# Nanobody variants against ribosomal protein eL22

The target is the eukaryotic large ribosomal subunit protein eL22.

Target sequence: MRDVQRTERRQQVEERKMQPKTGKKKKPALKFTVDCTHPVEDGIMDSCNFEQFLQERIKVNGKAGNLGGAVTIERNKSKITVTSEVPFSKRYLKYLTKKYLKKNNLRDWLRVVANSKESYELRYFQINQDEEEEEDED

Starting nanobody, numbered sequentially: QLQLVESGGGLVQAGGSLRLSCTASGSVLAQGWFRQGPGKEREFVAVITMKGGSTYYVDSVKGRFTISRDNAKNTLYLQMNSLKSEDTAVYYCAAFSNDRYEYNYWGKGTRVTVSS

The predicted pose of the binder on its target:
């Protein structure tokens, strides 16, 4: 008989399933939102297309294209929410969003603007924004 | 292949008004105006979208400029009132279209000079 209950991630899950509460180990999930309302309602951006782009480009363990259960992308109307059980930075979401805008020829029209610690908004050219950063690169 | 033809630029005294026009040869999803003043980078001025007719302006022109379009003529307008010397620039009509060859289209520009 093999001991399959080592301290690996799957073994931790198995050991914790006997907890009476819903949570086995309480890990705070990282949750970030990109609000695409303006460009989507104006018809120049497709939020479903952006959601698919994120699913294809977000890297988990250095590999893109398969999020597994580690990262979940949800779309509610024109807001895209990324929930991550693994390390995932807000800046990484900004980077990917800028890449999407460039790929879809929207960089002349839209900027990615932080509107809270956990969210971005796509705006037509930023005015009076102190948090606007220079583009990381082309 | 979408083409954009601007008109209406010229010389105007400060405090005056001018209306720019831009006729598009095909379907667009959004149109806008950009401008480039002497020694400056090109800047966004205003945009109007085909769906919903939403308009957005750079702060420096809000209340003075009005973007609009005539769908029957497929023509974009920029009504410029209370002009200032800072508004002196070449104004470019721009369009976003999701066709198969290009997404961003630019006119050749029309010069606006605001004198004292």
């Amino acid at each position: 008989m093999r001991d399959v209950q080592r301290t690996e991630r799957r073994q931790q899950v198995e050991e914790r399933k006997m907890q009476p509460k819903t949570g086995k180990k309480k890990k705070p999930a990282l949750k970030f939102t990109v609000d695409c309302t303006h460009p989507v309602e104006d018809g120049i951006m497709d939020s479903c297309n952006f959601e698919q782009f994120l699913q294809e480009r977000i890297k988990v363990n250095g590999k893109a294209g398969n999020l597994g259960g580690a990262v979940t992308i949800e779309r509610n109307k024109s807001k895209i929410t990324v929930t991550s059980e693994v390390p995932f930075s807000k800046r990484y979401l900004k980077y990917l969003t800028k890449k999407y805008l460039k790929k879809n020829n929207l960089r002349d029209w839209l900027r990615v603007v932080a509107n809270s610690k956990e969210s971005y908004e796509l705006r037509y050219f930023q005015i009076n924004q102190d948090e606007e950063e220079e583009e990381d690169e082309d | 292949q979408l083409q954009l033809v601007e008109s209406g630029g010229g010389l105007v005294q400060a405090g005056g008004s001018l209306r720019l026009s831009c006729t598009a040869s095909g379907s667009v999803l959004a149109q806008g105006w950009f401008r480039q003043g002497p020694g400056k980078e090109r800047e966004f001025v205003a945009v109007i979208t085909m769906k919903g007719g939403s308009t957005y302006y750079v702060d420096s022109v809000k209340g003075r400029f009005t973007i609009s379009r005539d769908n029957a003529k497929n023509t974009l307008y920029l009504q410029m009132n209370s002009l200032k010397s800072e508004d002196t620039a070449v104004y470019y009509c721009a369009a976003f279209s999701n066709d198969r060859y290009e997404y961003n289209y630019w006119g050749k520009g029309t010069r606006v000079t605001v004198s004292s």

All structures and outcomes described here are predictions from a model, and none has been checked by experiment.

## Gln31Phe

Gln31Phe ranks about level with the starting sequence, which remains the working design. Both glutamine and phenylalanine only graze target Trp109, so the added ring appears to find little to pack against.

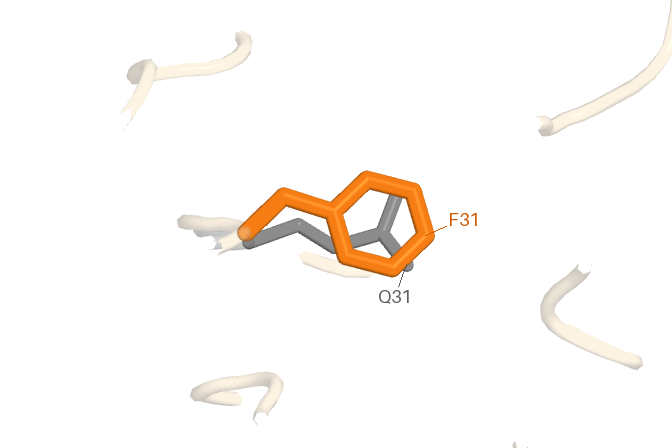
Gln31Phe, with the old side chain gray and the new one orange; target residues, blue in close-ups, are too distant to appear here. Throughout, dashed lines are the polar contacts of just the one model drawn; some don't hold up in repeat predictions, and the text doesn't count them.

## Val47Thr and Tyr103Val

With Val47Thr and Tyr103Val, the nanobody is predicted to bind worse, and neither change is kept. Val47 rests against target Trp109 and Tyr124, and Tyr103 against target Asn105. A hydroxyl beside two aromatic rings, or a shorter side chain at 103, could be costly, but the variant cannot be placed reliably enough to tell.

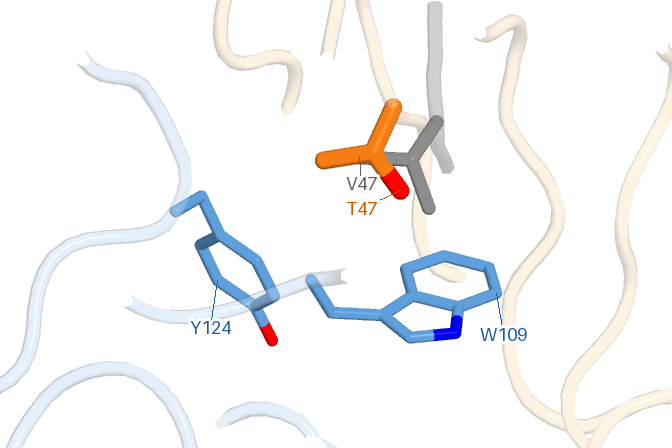
Val47Thr beside target Trp109 and Tyr124.

## Thr49Met and Tyr56Trp

Combining Thr49Met with Tyr56Trp lowers the ranking, and the pair is set aside. Thr49 packs against and hydrogen-bonds to target Asp42, while Tyr56 lies against target Tyr124. Methionine lacks the bonding hydroxyl and tryptophan needs more room. Either might matter, although the variant's binding geometry is uncertain.

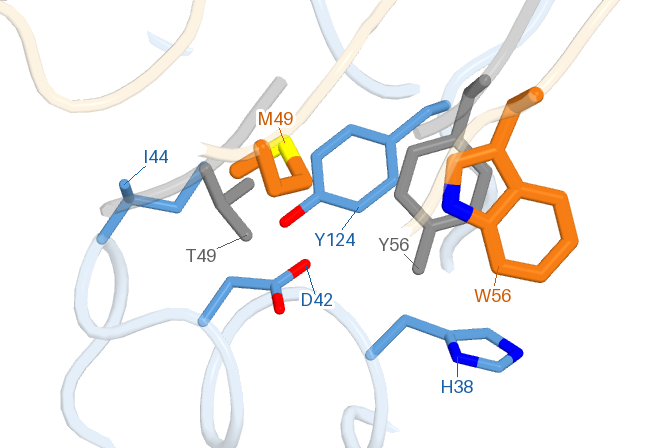
Tyr56Trp and Thr49Met with target His38, Asp42, Ile44 and Tyr124.

## Ala95Phe

Ala95Phe is less likely to bind, by the model, so alanine stays. Ala95 makes only marginal contact with target Trp109. The variant has no dependable pose, leaving the result unexplained by contacts.

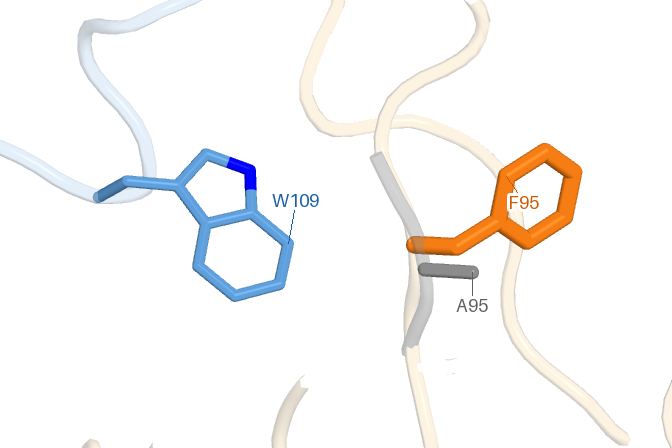
Ala95Phe overlaid on the working design's pose, near target Trp109.

## Tyr56Val

Tyr56Val leaves the ranking essentially unchanged and is not adopted. Tyrosine packs against target Tyr124, which the shorter valine scarcely reaches. This aromatic contact therefore seems to contribute little in the starting design.

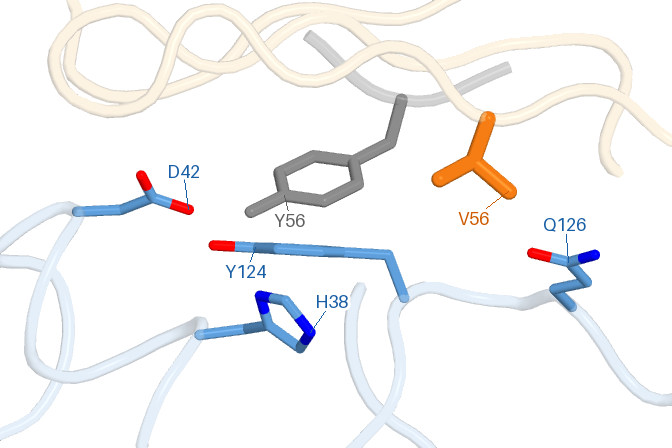
Tyr56Val among target His38, Asp42, Tyr124 and Gln126.

## Gly52Thr and Phe96Ile

With Gly52Thr and Phe96Ile, the modelled interface improves, and this variant becomes the working design. Gly52 has no persistent target contact, whereas threonine hydrogen-bonds to target Asp42, whose carboxylate is a good partner for a hydroxyl. Phe96 touches target Ile44, Asn105, Leu106 and Trp109; the smaller isoleucine keeps only the hydrophobic contacts with Ile44 and Trp109. Because the changes arrive together, neither can be credited alone.

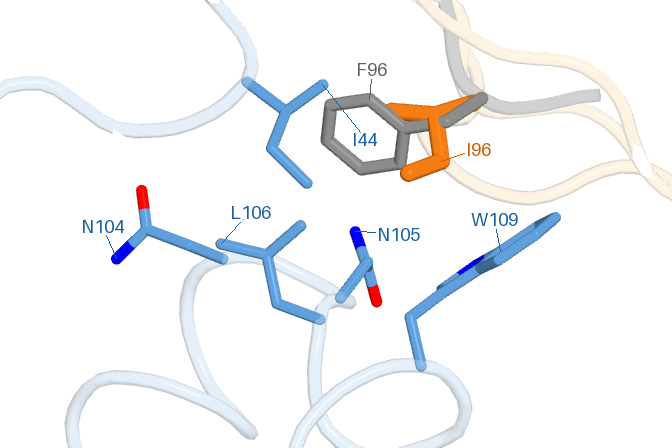
Phe96Ile with target Ile44, Asn104, Asn105, Leu106 and Trp109.

## Glu102Arg

Glu102Arg is predicted to bind better and joins the working design. Glutamate makes no lasting contact, while arginine brushes target Gly43, Ile44 and Asn105. Such light contacts explain little, but replacing a negative charge with a positive one may suit a site that includes the acidic target residues Glu41, Asp42 and Asp108.

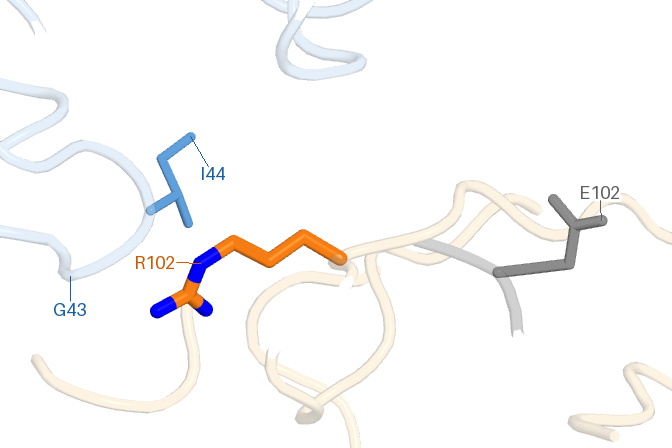
Glu102Arg near target Gly43 and Ile44, with the previous binder overlaid on the new pose.

## Ile96Met

Ile96Met ranks lower, so isoleucine is retained. Methionine preserves the contacts with target Ile44 and Trp109 and also reaches Leu106, but binder Asn104 loses its packing against target Asn105. A longer, more flexible side chain may fit this hydrophobic patch less well despite touching more of it.

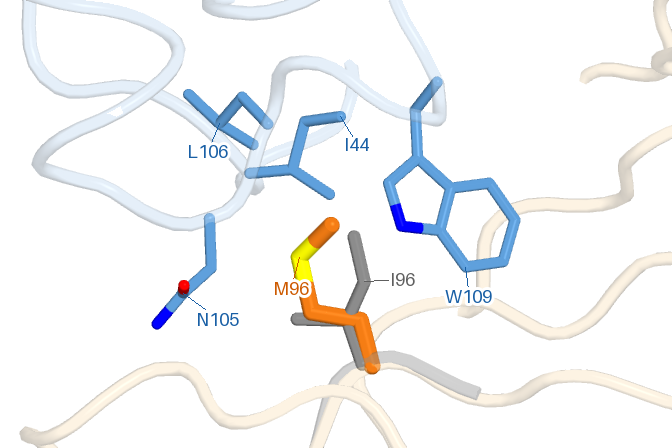
Ile96Met facing target Ile44, Asn105, Leu106 and Trp109.

## Gly32Thr

Gly32Thr causes the modelled interface to deteriorate and is dropped. Threonine packs against target Trp109, which glycine only skims, but binder Ala94 loses its own contact with that ring. The added side chain may take up space the tryptophan needs to settle against the nanobody.

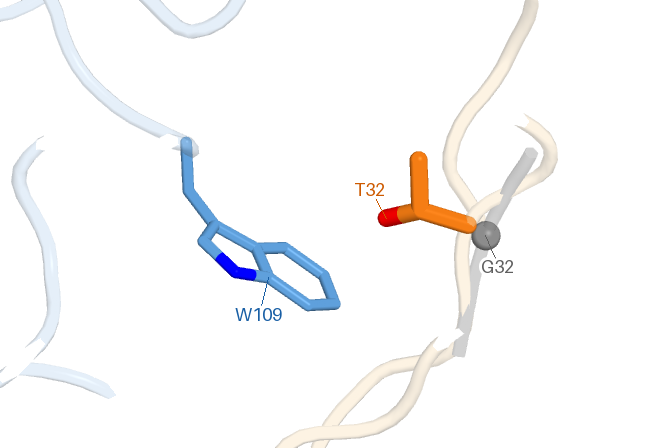
Gly32Thr next to target Trp109.

## Thr52Tyr

Thr52Tyr is predicted to bind far worse, and threonine stays. Tyrosine exchanges the hydrogen bond to target Asp42 for packing against target Glu41. Binder Ser54 and Tyr56 also lose their hydrogen bonds to Asp42, although binder Leu29 gains contact with target Ile44. The bulky ring plausibly disrupts the whole group of donors around the carboxylate.

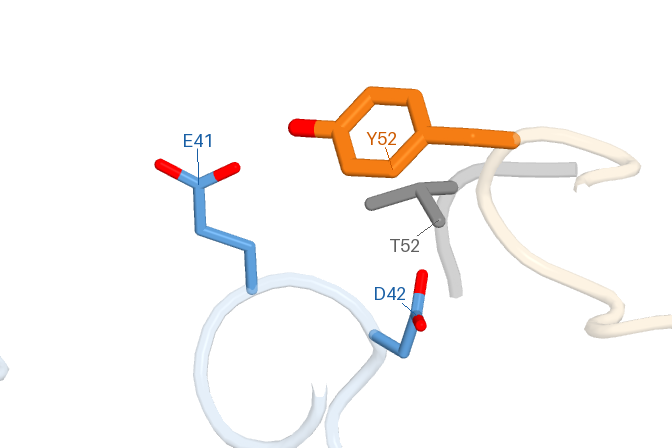
Thr52Tyr beside target Glu41 and Asp42.

## Val47Trp and Thr52Met

Val47Trp with Thr52Met ranks lower and is not carried forward. Tryptophan keeps valine's contacts with target Trp109 and Tyr124 and adds Phe125. Methionine lies against target Glu41 and Asp42 without threonine's hydrogen bond.

Elsewhere in the binder, Leu29 reaches target Ile44, and Phe34 trades target Asp108 for Phe125. Binder Thr49 gains a hydrogen bond to target Asp42 while Ser54 and Tyr56 lose theirs. Those losses echo Thr52Tyr, but the effects of the two changes cannot be separated.

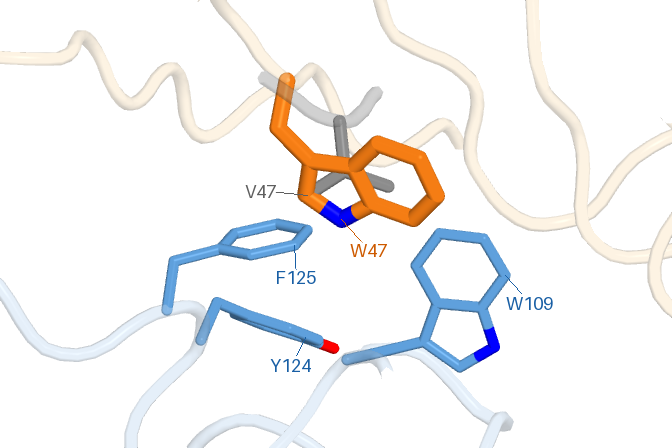
Val47Trp with target Trp109, Tyr124 and Phe125.

## Thr52Gly and Ile96Leu

Together, Thr52Gly and Ile96Leu make the nanobody much less likely to bind, by the model, and both are discarded. Glycine removes the hydrogen bond to target Asp42. Leucine, like methionine, adds target Leu106 to the contacts with Ile44 and Trp109. The missing donor, a looser loop or the altered branching at 96 could each contribute.

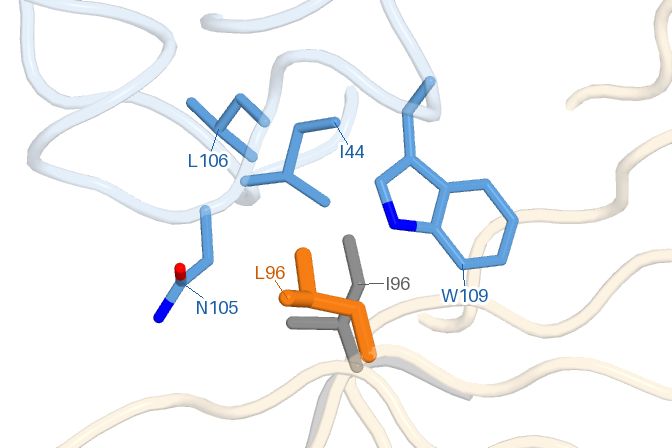
Ile96Leu against target Ile44, Asn105, Leu106 and Trp109.

## Ile96Pro

Ile96Pro ranks far lower, leaving the working design as it is. Isoleucine packs against target Ile44 and Trp109, whereas no trustworthy arrangement emerges with proline. Proline restricts the backbone and lacks an amide hydrogen, so it may distort the base of this binding loop.

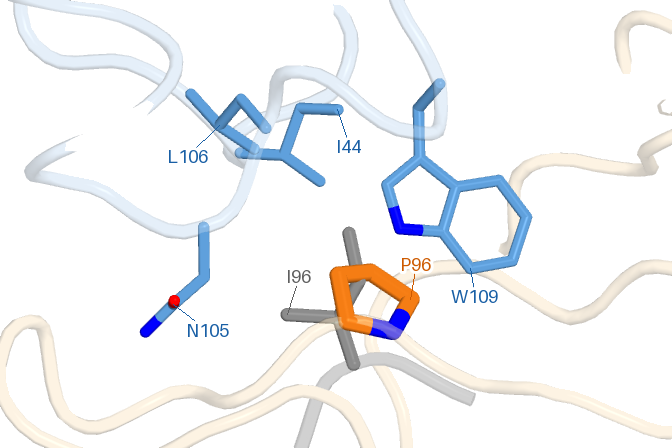
Ile96Pro with target Ile44, Asn105, Leu106 and Trp109.

## Thr49Leu and Thr52Val

Thr49Leu plus Thr52Val is predicted to bind worse, and both threonines remain. Leucine extends the packing at 49 from target Asp42 to Ile44 and Tyr124 as well, and binder Tyr56 gains a hydrogen bond to target His38. Valine loses the hydrogen bond at 52 and only grazes target Glu41 and Asp42. Removing both hydroxyls may leave the carboxylate in overly nonpolar surroundings.

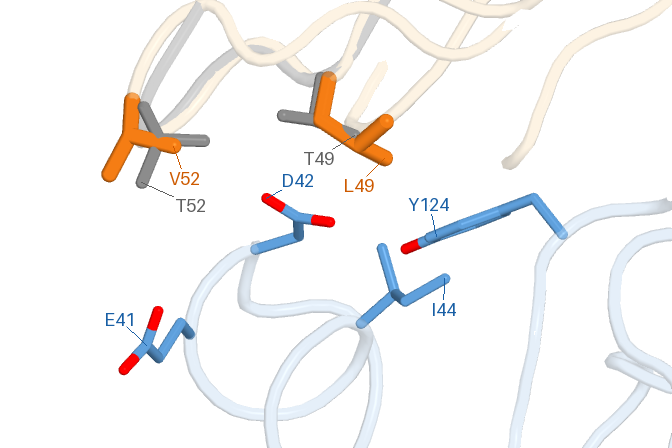
Thr49Leu and Thr52Val among target Glu41, Asp42, Ile44 and Tyr124.

## Thr52Ile

Thr52Ile makes no appreciable difference to the ranking, and the working design keeps threonine. Isoleucine packs against target Glu41 and Asp42 in place of the hydrogen bond, while binder Thr49 gains one to Asp42. The bond from position 52 thus seems replaceable when the side chain fits and neighboring donors stay engaged.

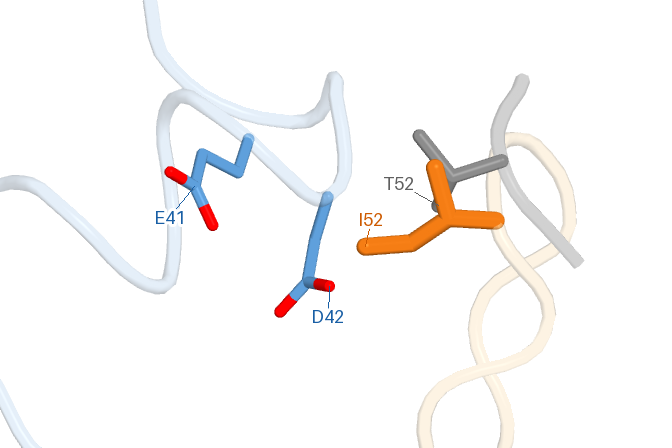
Thr52Ile near target Glu41 and Asp42.

## Ala30Leu

Ala30Leu ranks higher and enters the working design. Alanine hardly reaches target Ile44, whereas leucine packs against both Ile44 and Trp109. Binder Phe44 also gains contact with Trp109, while binder Ile96 and Asn104 lose packing against target Ile44 and Asn105, respectively. Fuller coverage of the hydrophobic patch probably outweighs these losses.

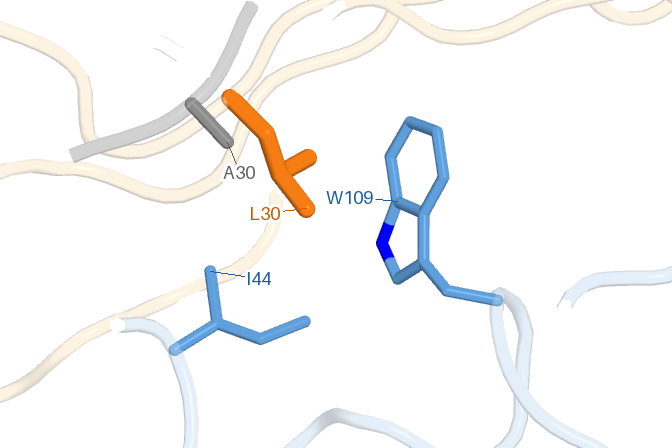
Ala30Leu beside target Ile44 and Trp109.

## Val47Leu and Lys51His

With Val47Leu and Lys51His, the modelled interface deteriorates sharply, and neither change is retained. Leucine touches target Trp109 and Tyr124 as valine does, but binder Phe44 loses contact with Trp109. Histidine keeps lysine's packing against target Asp42 and adds a hydrogen bond to the backbone of target Glu41. These modest differences do not account for so large a drop.

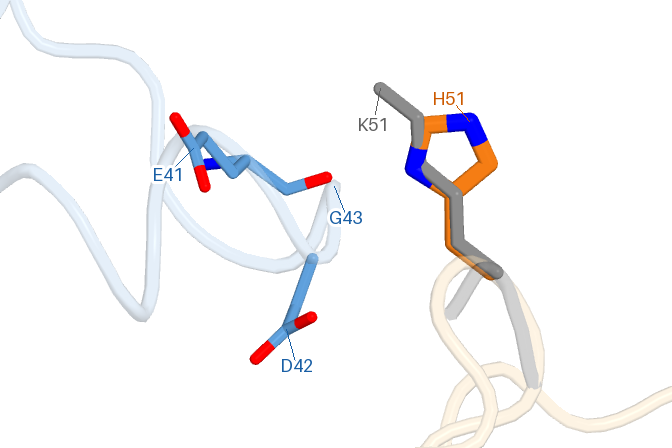
Lys51His near target Glu41, Asp42 and Gly43, with the previous binder overlaid on the new pose.

## Ala30Leu, Gly52Thr, Phe96Ile and Glu102Arg combined

The best design overall carries these four changes and ranks far higher than the start, with moderate confidence in its predicted interface.

Final sequence: QLQLVESGGGLVQAGGSLRLSCTASGSVLLQGWFRQGPGKEREFVAVITMKTGSTYYVDSVKGRFTISRDNAKNTLYLQMNSLKSEDTAVYYCAAISNDRYRYNYWGKGTRVTVSS

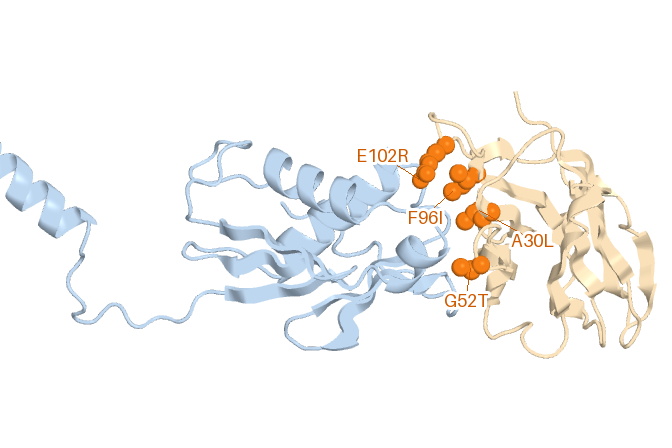
The final complex, with the target pale blue, the nanobody pale orange and side chains that differ from the start as orange spheres.

The predictions favor a hydrophobic surround for target Trp109, supplied by binder Leu30, Phe34, Phe44, Val47, Ala94 and Ile96, with a hydrogen bond from binder Asn104. Position 30 benefits from an aliphatic side chain long enough to pack against target Ile44 too. Position 96 prefers isoleucine to methionine or proline, and positions 32 and 95 fare better left small.

Around target Asp42, the model favors hydroxyl donors at binder Thr52, Ser54 and Tyr56, with Thr49 and Lys51 packed alongside. Isoleucine is tolerated at 52, as is valine at 56 in the starting design. Arginine is preferred to glutamate at 102, where in the final model it hydrogen-bonds to the backbone of target Ile44 and, through its own backbone, to target Asn105. Binder Arg42 forms a salt bridge with target Asp108, though no variant tests its value.

The predictions argue most clearly against tyrosine at 52 and proline at 96. Every replacement of binder Val47 also ranks lower, although always alongside another change. Added bulk that displaces the donors around target Asp42 is disfavored, even when it creates new contacts.